Designing a minibinder against Htaa

The chemical problem at this site on Htaa, a protein from Saccharothrix, is how to grip a mixed surface. Its strands and loops set threonines and charged side chains among a few hydrophobic ones, so a binder has to cover the nonpolar patches while repaying polar groups for the water they lose.

Target sequence, possibly a single domain: MTVFSSTSAAPSAARLTAQPLAGHAGGDFRLSGEGYPAHGRVLFTFHGGQIGETTADAAGRFAGVPVRVPDSFGDSAPGTQFTIGATSGPIYAETTFVITR

Starting binder, a helical protein of 77 residues: MSLREFLAMLQLERYVARFVREASRTRTQREARQVFRRWLARVHREVDDSDDADRIGIALRKEAERFLDEGAARAAA

Predicted structure:
């Protein structure tokens, strides 16, 4: 095992999680992330539409940021999956959200 | 609309058009995601005003909907 490990490290990549992972149009949920620029402005999208923003902390993280599923998704069939994205400058991560009703 | 706002809009439209052209040539969602990440990085290297760069990045993400979301883009095909 080599100590330098530069080749074993994946490129630093942001991670995004949603809790809950499913909900209805107009419903609230929370976003957490890591691997973003320290103190960076993070813009959130749901199916490509902006739903909010936050500022990452000194460690490049944010936790439990409240956001809401846009009402316009009320016509979605239950079980439809949509992408939530979080972008800070050139750094992007995504996760899947399931519309329930 | 001011001259500055007009030029910013043209700049945004130019980035969007070029991204869409390249993304349309990809064959998989993974390739399209890579194109989006490259263009996002390019915008933030080339556009001096950070608010302009952020607006363009959001526009790229909106246009990427056709190529990145399995529920939207692939189901429609």
């Amino acid at each position: 095992m080599t100590v330098f490990s530069s080749t074993s490290a994946a490129p630093s990549a942001a991670r995004l999680t949603a809790q809950p992972l499913a909900g209805h149009a107009g419903g609230d949920f929370r976003l957490s992330g890591e691997g973003y620029p320290a103190h960076g402005r993070v813009l959130f999208t749901f199916h490509g539409g902006q739903i909010g923003e936050t500022t990452a902390d000194a460690a490049g993280r944010f936790a439990g940021v409240p956001v809401r599923v846009p009402d316009s998704f009320g016509d979605s069939a239950p079980g439809t999956q949509f992408t939530i994205g979080a972008t800070s400058g050139p750094i992007y991560a995504e996760t899947t959200f399931v519309i329930t009703r | 609309m001011s001259l500055r706002e007009f030029l910013a809009m043209l700049q945004l439209e130019r980035y969007v058009a070029r991204f869409v052209r390249e993304a349309s040539r990809t064959r998989t969602q993974r390739e399209a995601r890579q194109v989006f990440r490259r263009w996002l990085a390019r915008v933030h290297r080339e556009v001096d005003d950070s608010d302009d760069a952020d607006r363009i990045g959001i526009a790229l993400r909106k246009e990427a909907e056709r190529f990145l979301d399995e529920g939207a883009a692939r189901a429609a095909a």

The binder meets the site with its second and third helices. Every structure and every effect on binding described here is computed, not measured. Each variant is built on the best design so far, called the reference, and compared with it. Residues belong to the binder unless assigned to the target.

1. H44S+K62T changes both contact helices. H44, on helix 2, hydrogen-bonds to the backbone of target G89 and rests against target G89 and P90, while K62, on helix 3, only grazes target G48. Should the binder carry both mutations, its predicted affinity falls steeply, and no reliable binding pose emerges. Serine may be too short to reach the loop, though the two effects cannot be separated. The starting design remains the reference.

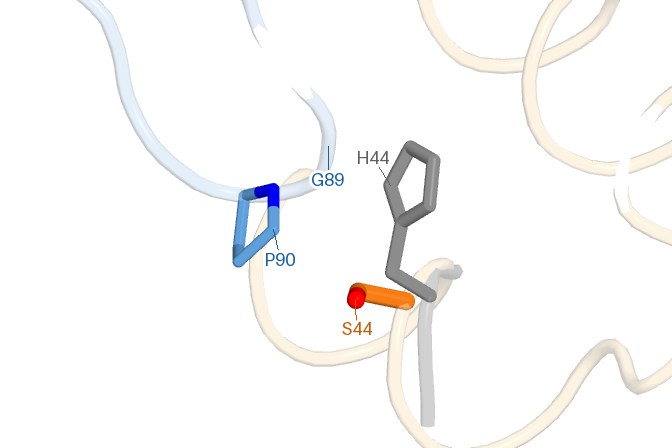
H44S, overlaid on the reference pose, with the old side chain gray, the new one orange, and target G89 and P90 blue. Each close-up shows one of several predicted models, with close polar atoms joined by dashes; the text goes by what most predictions agree on, which may be fewer bonds.

2. D69Q replaces a helix 3 aspartate that lies against target H47 and hydrogen-bonds to target H47 and T83. Probably, by the prediction, it leaves the binder holding the target far more tightly, and it becomes the reference. Q69 keeps the packing but neither hydrogen bond, and R37 now leans on target Y92. A neutral amide may be cheaper to bury in this setting, but the contacts alone hardly explain so large a gain.

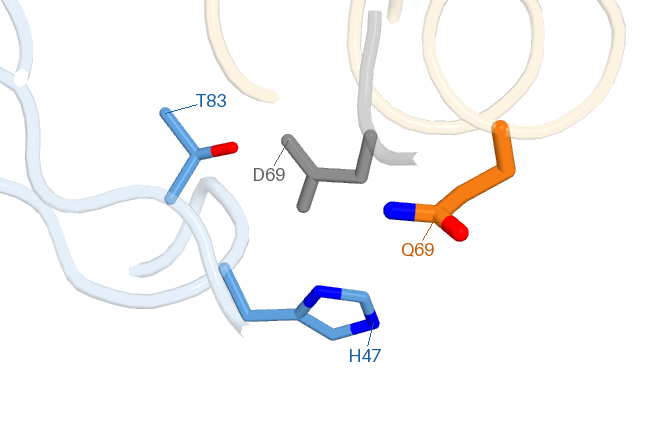
D69Q with target H47 and T83.

3. E13R+H44W reverses a charge on helix 1, where E13 has no stable target contact, and enlarges the histidine that meets target G89 and P90. Against the reference, the computed result is much worse, and the pair is dropped. W44 reproduces the histidine's backbone hydrogen bond and packing, while R61 loses touch with target G48. From this variant alone, either mutation could be responsible.

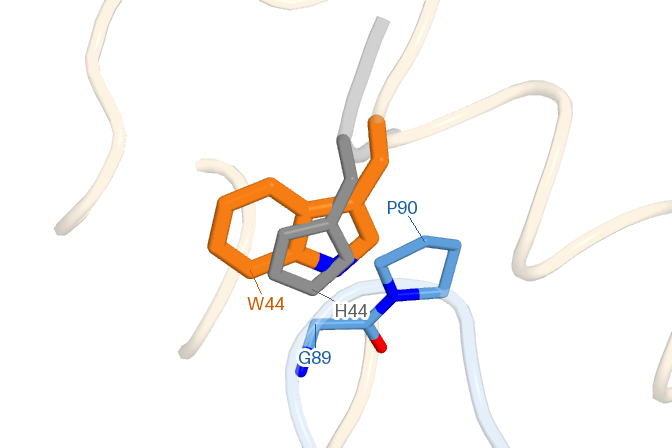
H44W with target G89 and P90.

4. H44W now comes alone, replacing the same histidine at target G89 and P90. The calculation suggests far poorer binding, so the reference stands. Again the loop contacts survive and R61 parts from target G48. The loss therefore does not need E13R. Perhaps this version of the binder accommodates the larger ring badly.

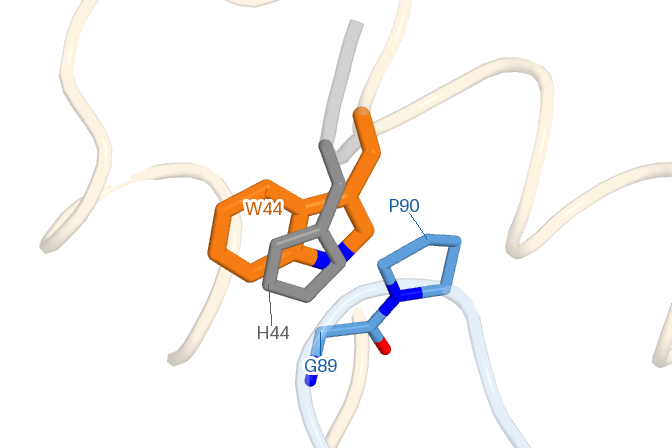
H44W beside target G89 and P90.

5. L40E+K62P alters a helix 2 leucine that sits on target T87 and P90, along with the lysine that brushes target G48. These mutations severely compromise predicted affinity and are discarded. The variant has no dependable pose. Burying a carboxylate where leucine lay should be costly, and proline tends to break a helix, so either could suffice.

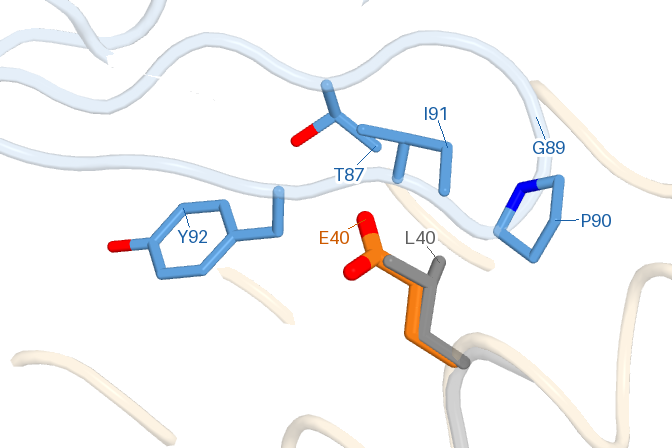
L40E, overlaid on the reference pose, with target T87, G89, P90, I91 and Y92.

6. H44W+F67V changes the histidine at target G89 and P90 together with a helix 3 phenylalanine that makes no lasting target contact. With this pair, affinity is predicted to rise sharply, and the variant becomes the reference. W44 keeps the loop contacts, V67 stays off the target, and R61 gains a salt bridge to target E94. R33 stops packing against target E94, and E65 loses its hydrogen bond to target H47. R61 again leaves target G48, so that loss alone cannot explain variant 4. The only difference from that variant is F67V, which may let the helices settle around the tryptophan's bulk. Whether it would help without W44 is untested.

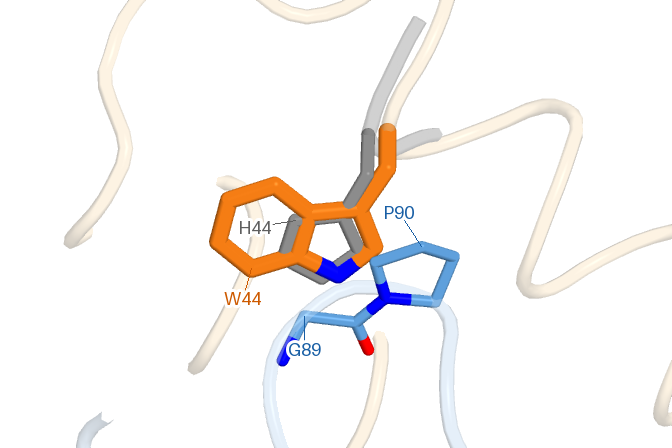
H44W with the target's G89 and P90.

7. V35L+W44F changes a helix 2 valine with no stable target contact and the tryptophan that engages target G89 and P90. The modelled binder probably holds the target far less tightly, and neither mutation is kept. No convincing pose is found. Phenylalanine lacks the ring NH that histidine and tryptophan can offer to a backbone carbonyl, a plausible cause, although V35L might also disturb the fold.

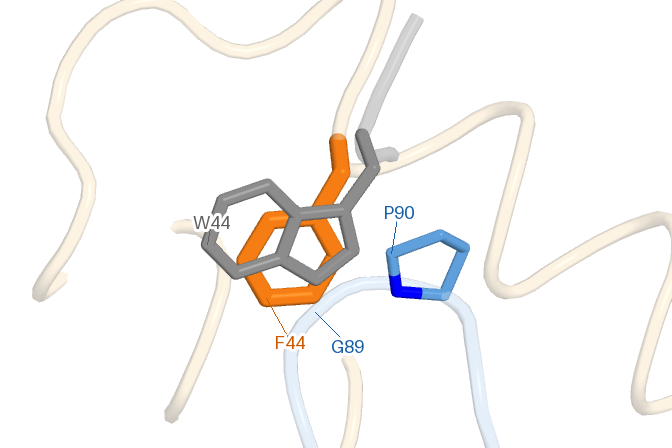
W44F with target G89 and P90.

8. L40M swaps the leucine on target T87 and P90 for another hydrophobic residue of similar size. Compared with the reference, it is predicted to bind much worse and is set aside. The pose becomes uncertain. Since this mutation comes alone, hydrophobicity seems insufficient here: branched leucine may fit in a way that longer, more flexible methionine cannot.

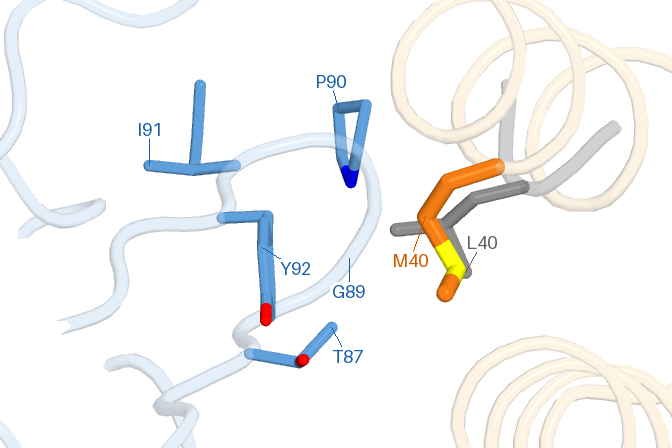
L40M with target T87, G89, P90, I91 and Y92.

9. Q11R+R61Q+A64K+A72E changes R61 and three residues without steady target contacts. R61, on helix 3, lies across target T45 and Y92, hydrogen-bonds to that tyrosine and pairs with target E94. The calculation suggests essentially unchanged binding, and the reference is retained. Q61 hydrogen-bonds to target T45 and still touches target Y92, while K64 packs against and hydrogen-bonds to that tyrosine and forms a salt bridge with target E94. Elsewhere, K62 reaches the backbone of target H47 and E65 engages target T83, but R37 and L40 lose packing against target Y92 and T87, respectively. K64 appears to inherit much of the arginine's job from one helical turn away.

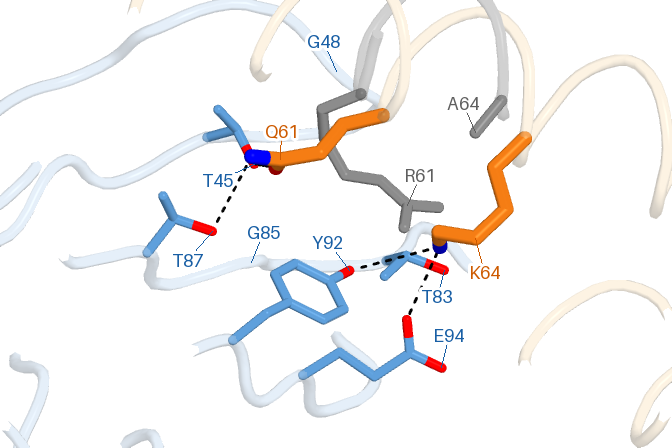
R61Q and A64K with target T45, G48, T83, G85, T87, Y92 and E94.

10. R61Q by itself removes the arginine that spans target T45, Y92 and E94. The mutation badly compromises computed affinity and is not adopted. No reliable pose remains, presumably because glutamine has neither the charge nor the reach of arginine. Something among the other mutations in variant 9 evidently compensates, and the contacts make A64K the likeliest candidate.

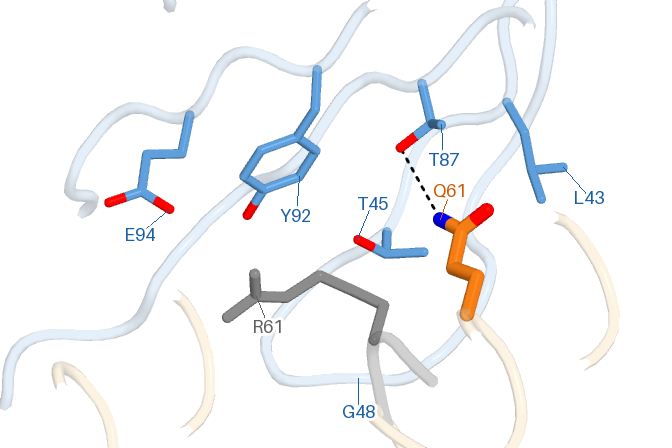
R61Q with target L43, T45, G48, T87, Y92 and E94.

11. L40N+W44M+R61Y+E65Y rewrites much of the binding face. L40 and W44 between them cover target T87, G89 and P90, R61 meets target T45, Y92 and E94, and E65 rests on target H47. Should the binder carry all four mutations, its expected affinity drops sharply, so the reference stays. The binder cannot be placed with confidence. Losing the leucine, the ring NH and the positive charge could each matter, but no single cause can be assigned.

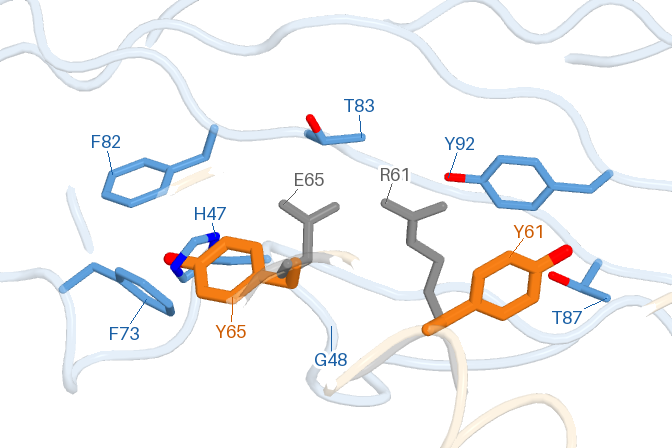
R61Y and E65Y, overlaid on the reference pose, with target H47, G48, F73, F82, T83, T87 and Y92.

12. R33Y replaces a helix 2 arginine that forms a salt bridge with target E94. Going by the prediction, it probably leaves the binder attached far less tightly, and it is dropped. There is no trustworthy pose. Tyrosine cannot supply the charge, which suggests that this ion pair matters even with R61 available to the same glutamate.

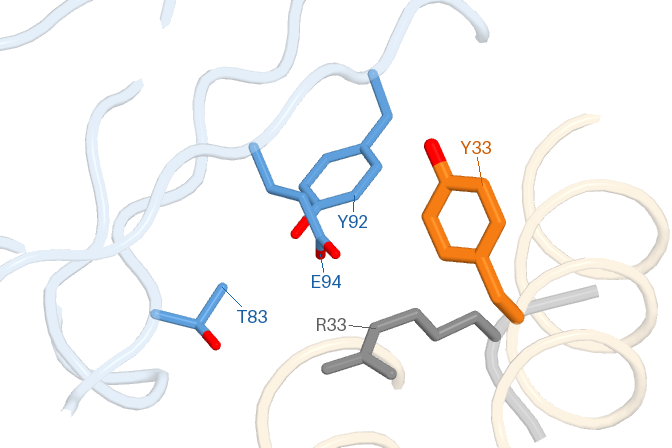
R33Y with target T83, Y92 and E94.

13. R33W+F36Q changes that same partner of target E94 and the helix 2 phenylalanine lying against target Y92. Relative to the reference, predicted binding is far worse, and the pair is not kept. No clear pose emerges. Losing the salt bridge would agree with variant 12, and giving up the aromatic contact may add to the cost.

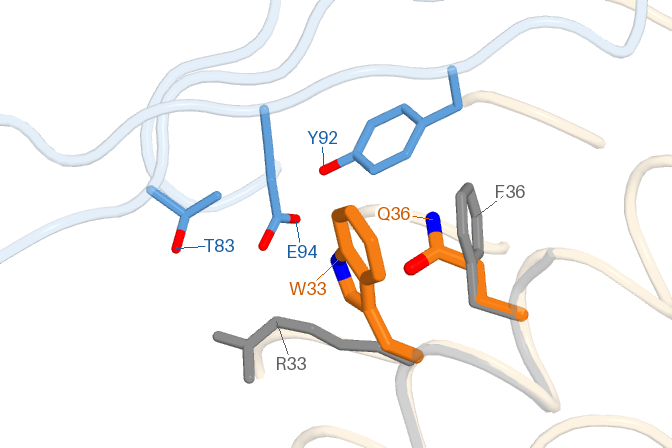
R33W and F36Q, overlaid on the reference pose, with target T83, Y92 and E94.

14. E13R+K62F+Q69D+G71L falls mostly on helix 3. In the current reference, K62 rests against target G48 and Q69 hydrogen-bonds to target H47, while E13 and G71 have no stable target contact. The calculation suggests better binding, and all four mutations enter the reference. F62 covers target G48, D69 keeps the hydrogen bond, and R13 and L71 stay off the interface. E65 and R66 gain hydrogen bonds to target H47, with R66 also reaching its backbone. A flat ring may suit the exposed backbone of a glycine, and leucine favors a helix more than glycine does, but no mutation is isolated. The aspartate's return shows that glutamine at 69 is not essential in this background.

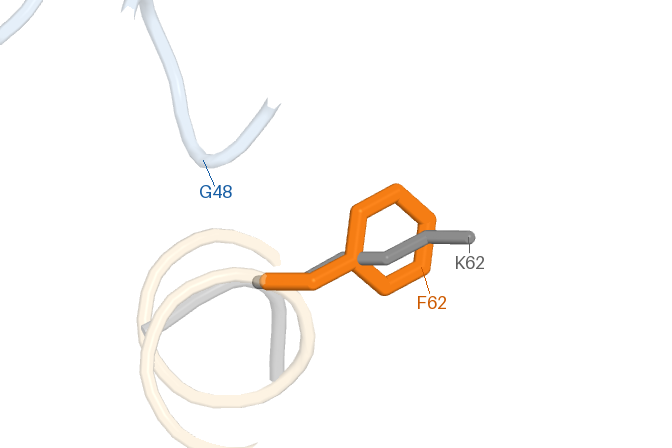
K62F with target G48.

15. R33W+D51E+R61G+E65N alters four charged residues. R33 and R61 pair with target E94, R61 also meets target T45 and Y92, D51 pairs with target R41, and E65 touches and hydrogen-bonds to target H47. Together the mutations greatly compromise modelled affinity, and the reference is unchanged. No dependable pose is found. Removing both positive partners of target E94 is a likely cause, given variants 10 and 12, and glycine may also loosen helix 3.

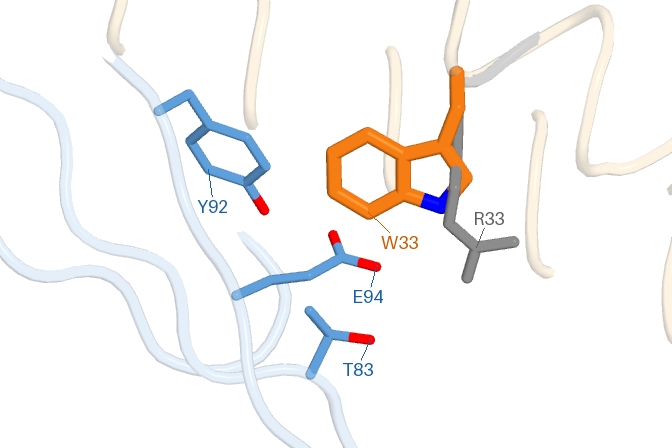
R33W, overlaid on the reference pose, with target T83, Y92 and E94.

16. R37K replaces the helix 2 arginine that hydrogen-bonds to the backbone of target Y92. Should the binder carry lysine here, its predicted affinity holds about steady, and the reference keeps R37. K37 makes only glancing contact with that tyrosine. The hydrogen bond thus seems to contribute little, although the need for a positive charge is untested.

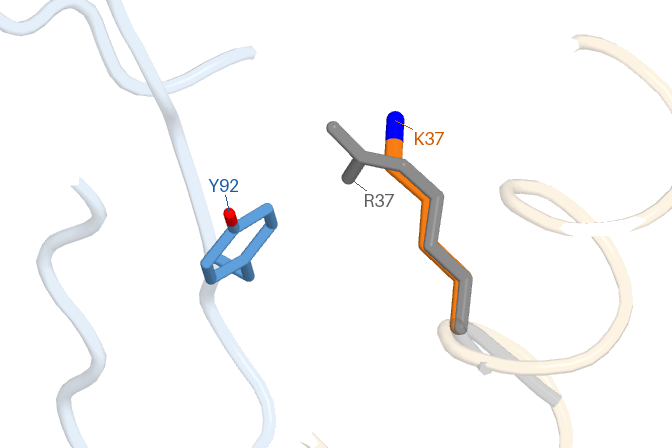
R37K with target Y92.

The best design is variant 14, which is predicted to bind far better than the start and has a confidently modelled interface. It carries E13R+H44W+K62F+F67V+G71L, with position 69 back at its original aspartate.

Final sequence: MSLREFLAMLQLRRYVARFVREASRTRTQREARQVFRRWLARVWREVDDSDDADRIGIALRFEAERVLDELAARAAA

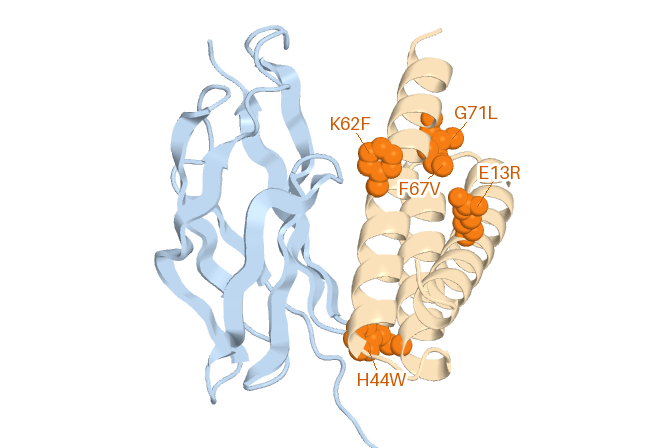
The final complex, with the target pale blue, the binder pale orange, and side chains that differ from the start as orange spheres.

On the target's strands, the predictions favor positive charge beside target E94 and packing around target Y92. R33 and R61 supply the charge, and replacing either alone with the neutral residue tried is very costly, though a lysine at 64 may stand in for R61. F36 adds an aromatic contact, and position 37 accepts arginine or lysine. D51 and D54 pair with target R41 and I58 covers target L43, but none of these three is tested alone.

At the target's G89 and P90 loop, the predictions favor leucine at 40 and a hydrogen-bonding ring at 44, with tryptophan faring well only alongside F67V. Around target H47 and G48, the best design offers phenylalanine at 62 and polar partners at 65, 66 and 69, whose separate contributions are unknown. The changes to avoid, on these predictions, are stripping target E94 of a positive partner, exchanging L40 even for methionine, and probably putting proline or glycine into helix 3. A bulky interface residue is best judged together with the rest of the binder, since a position with no steady target contact can reverse its predicted outcome.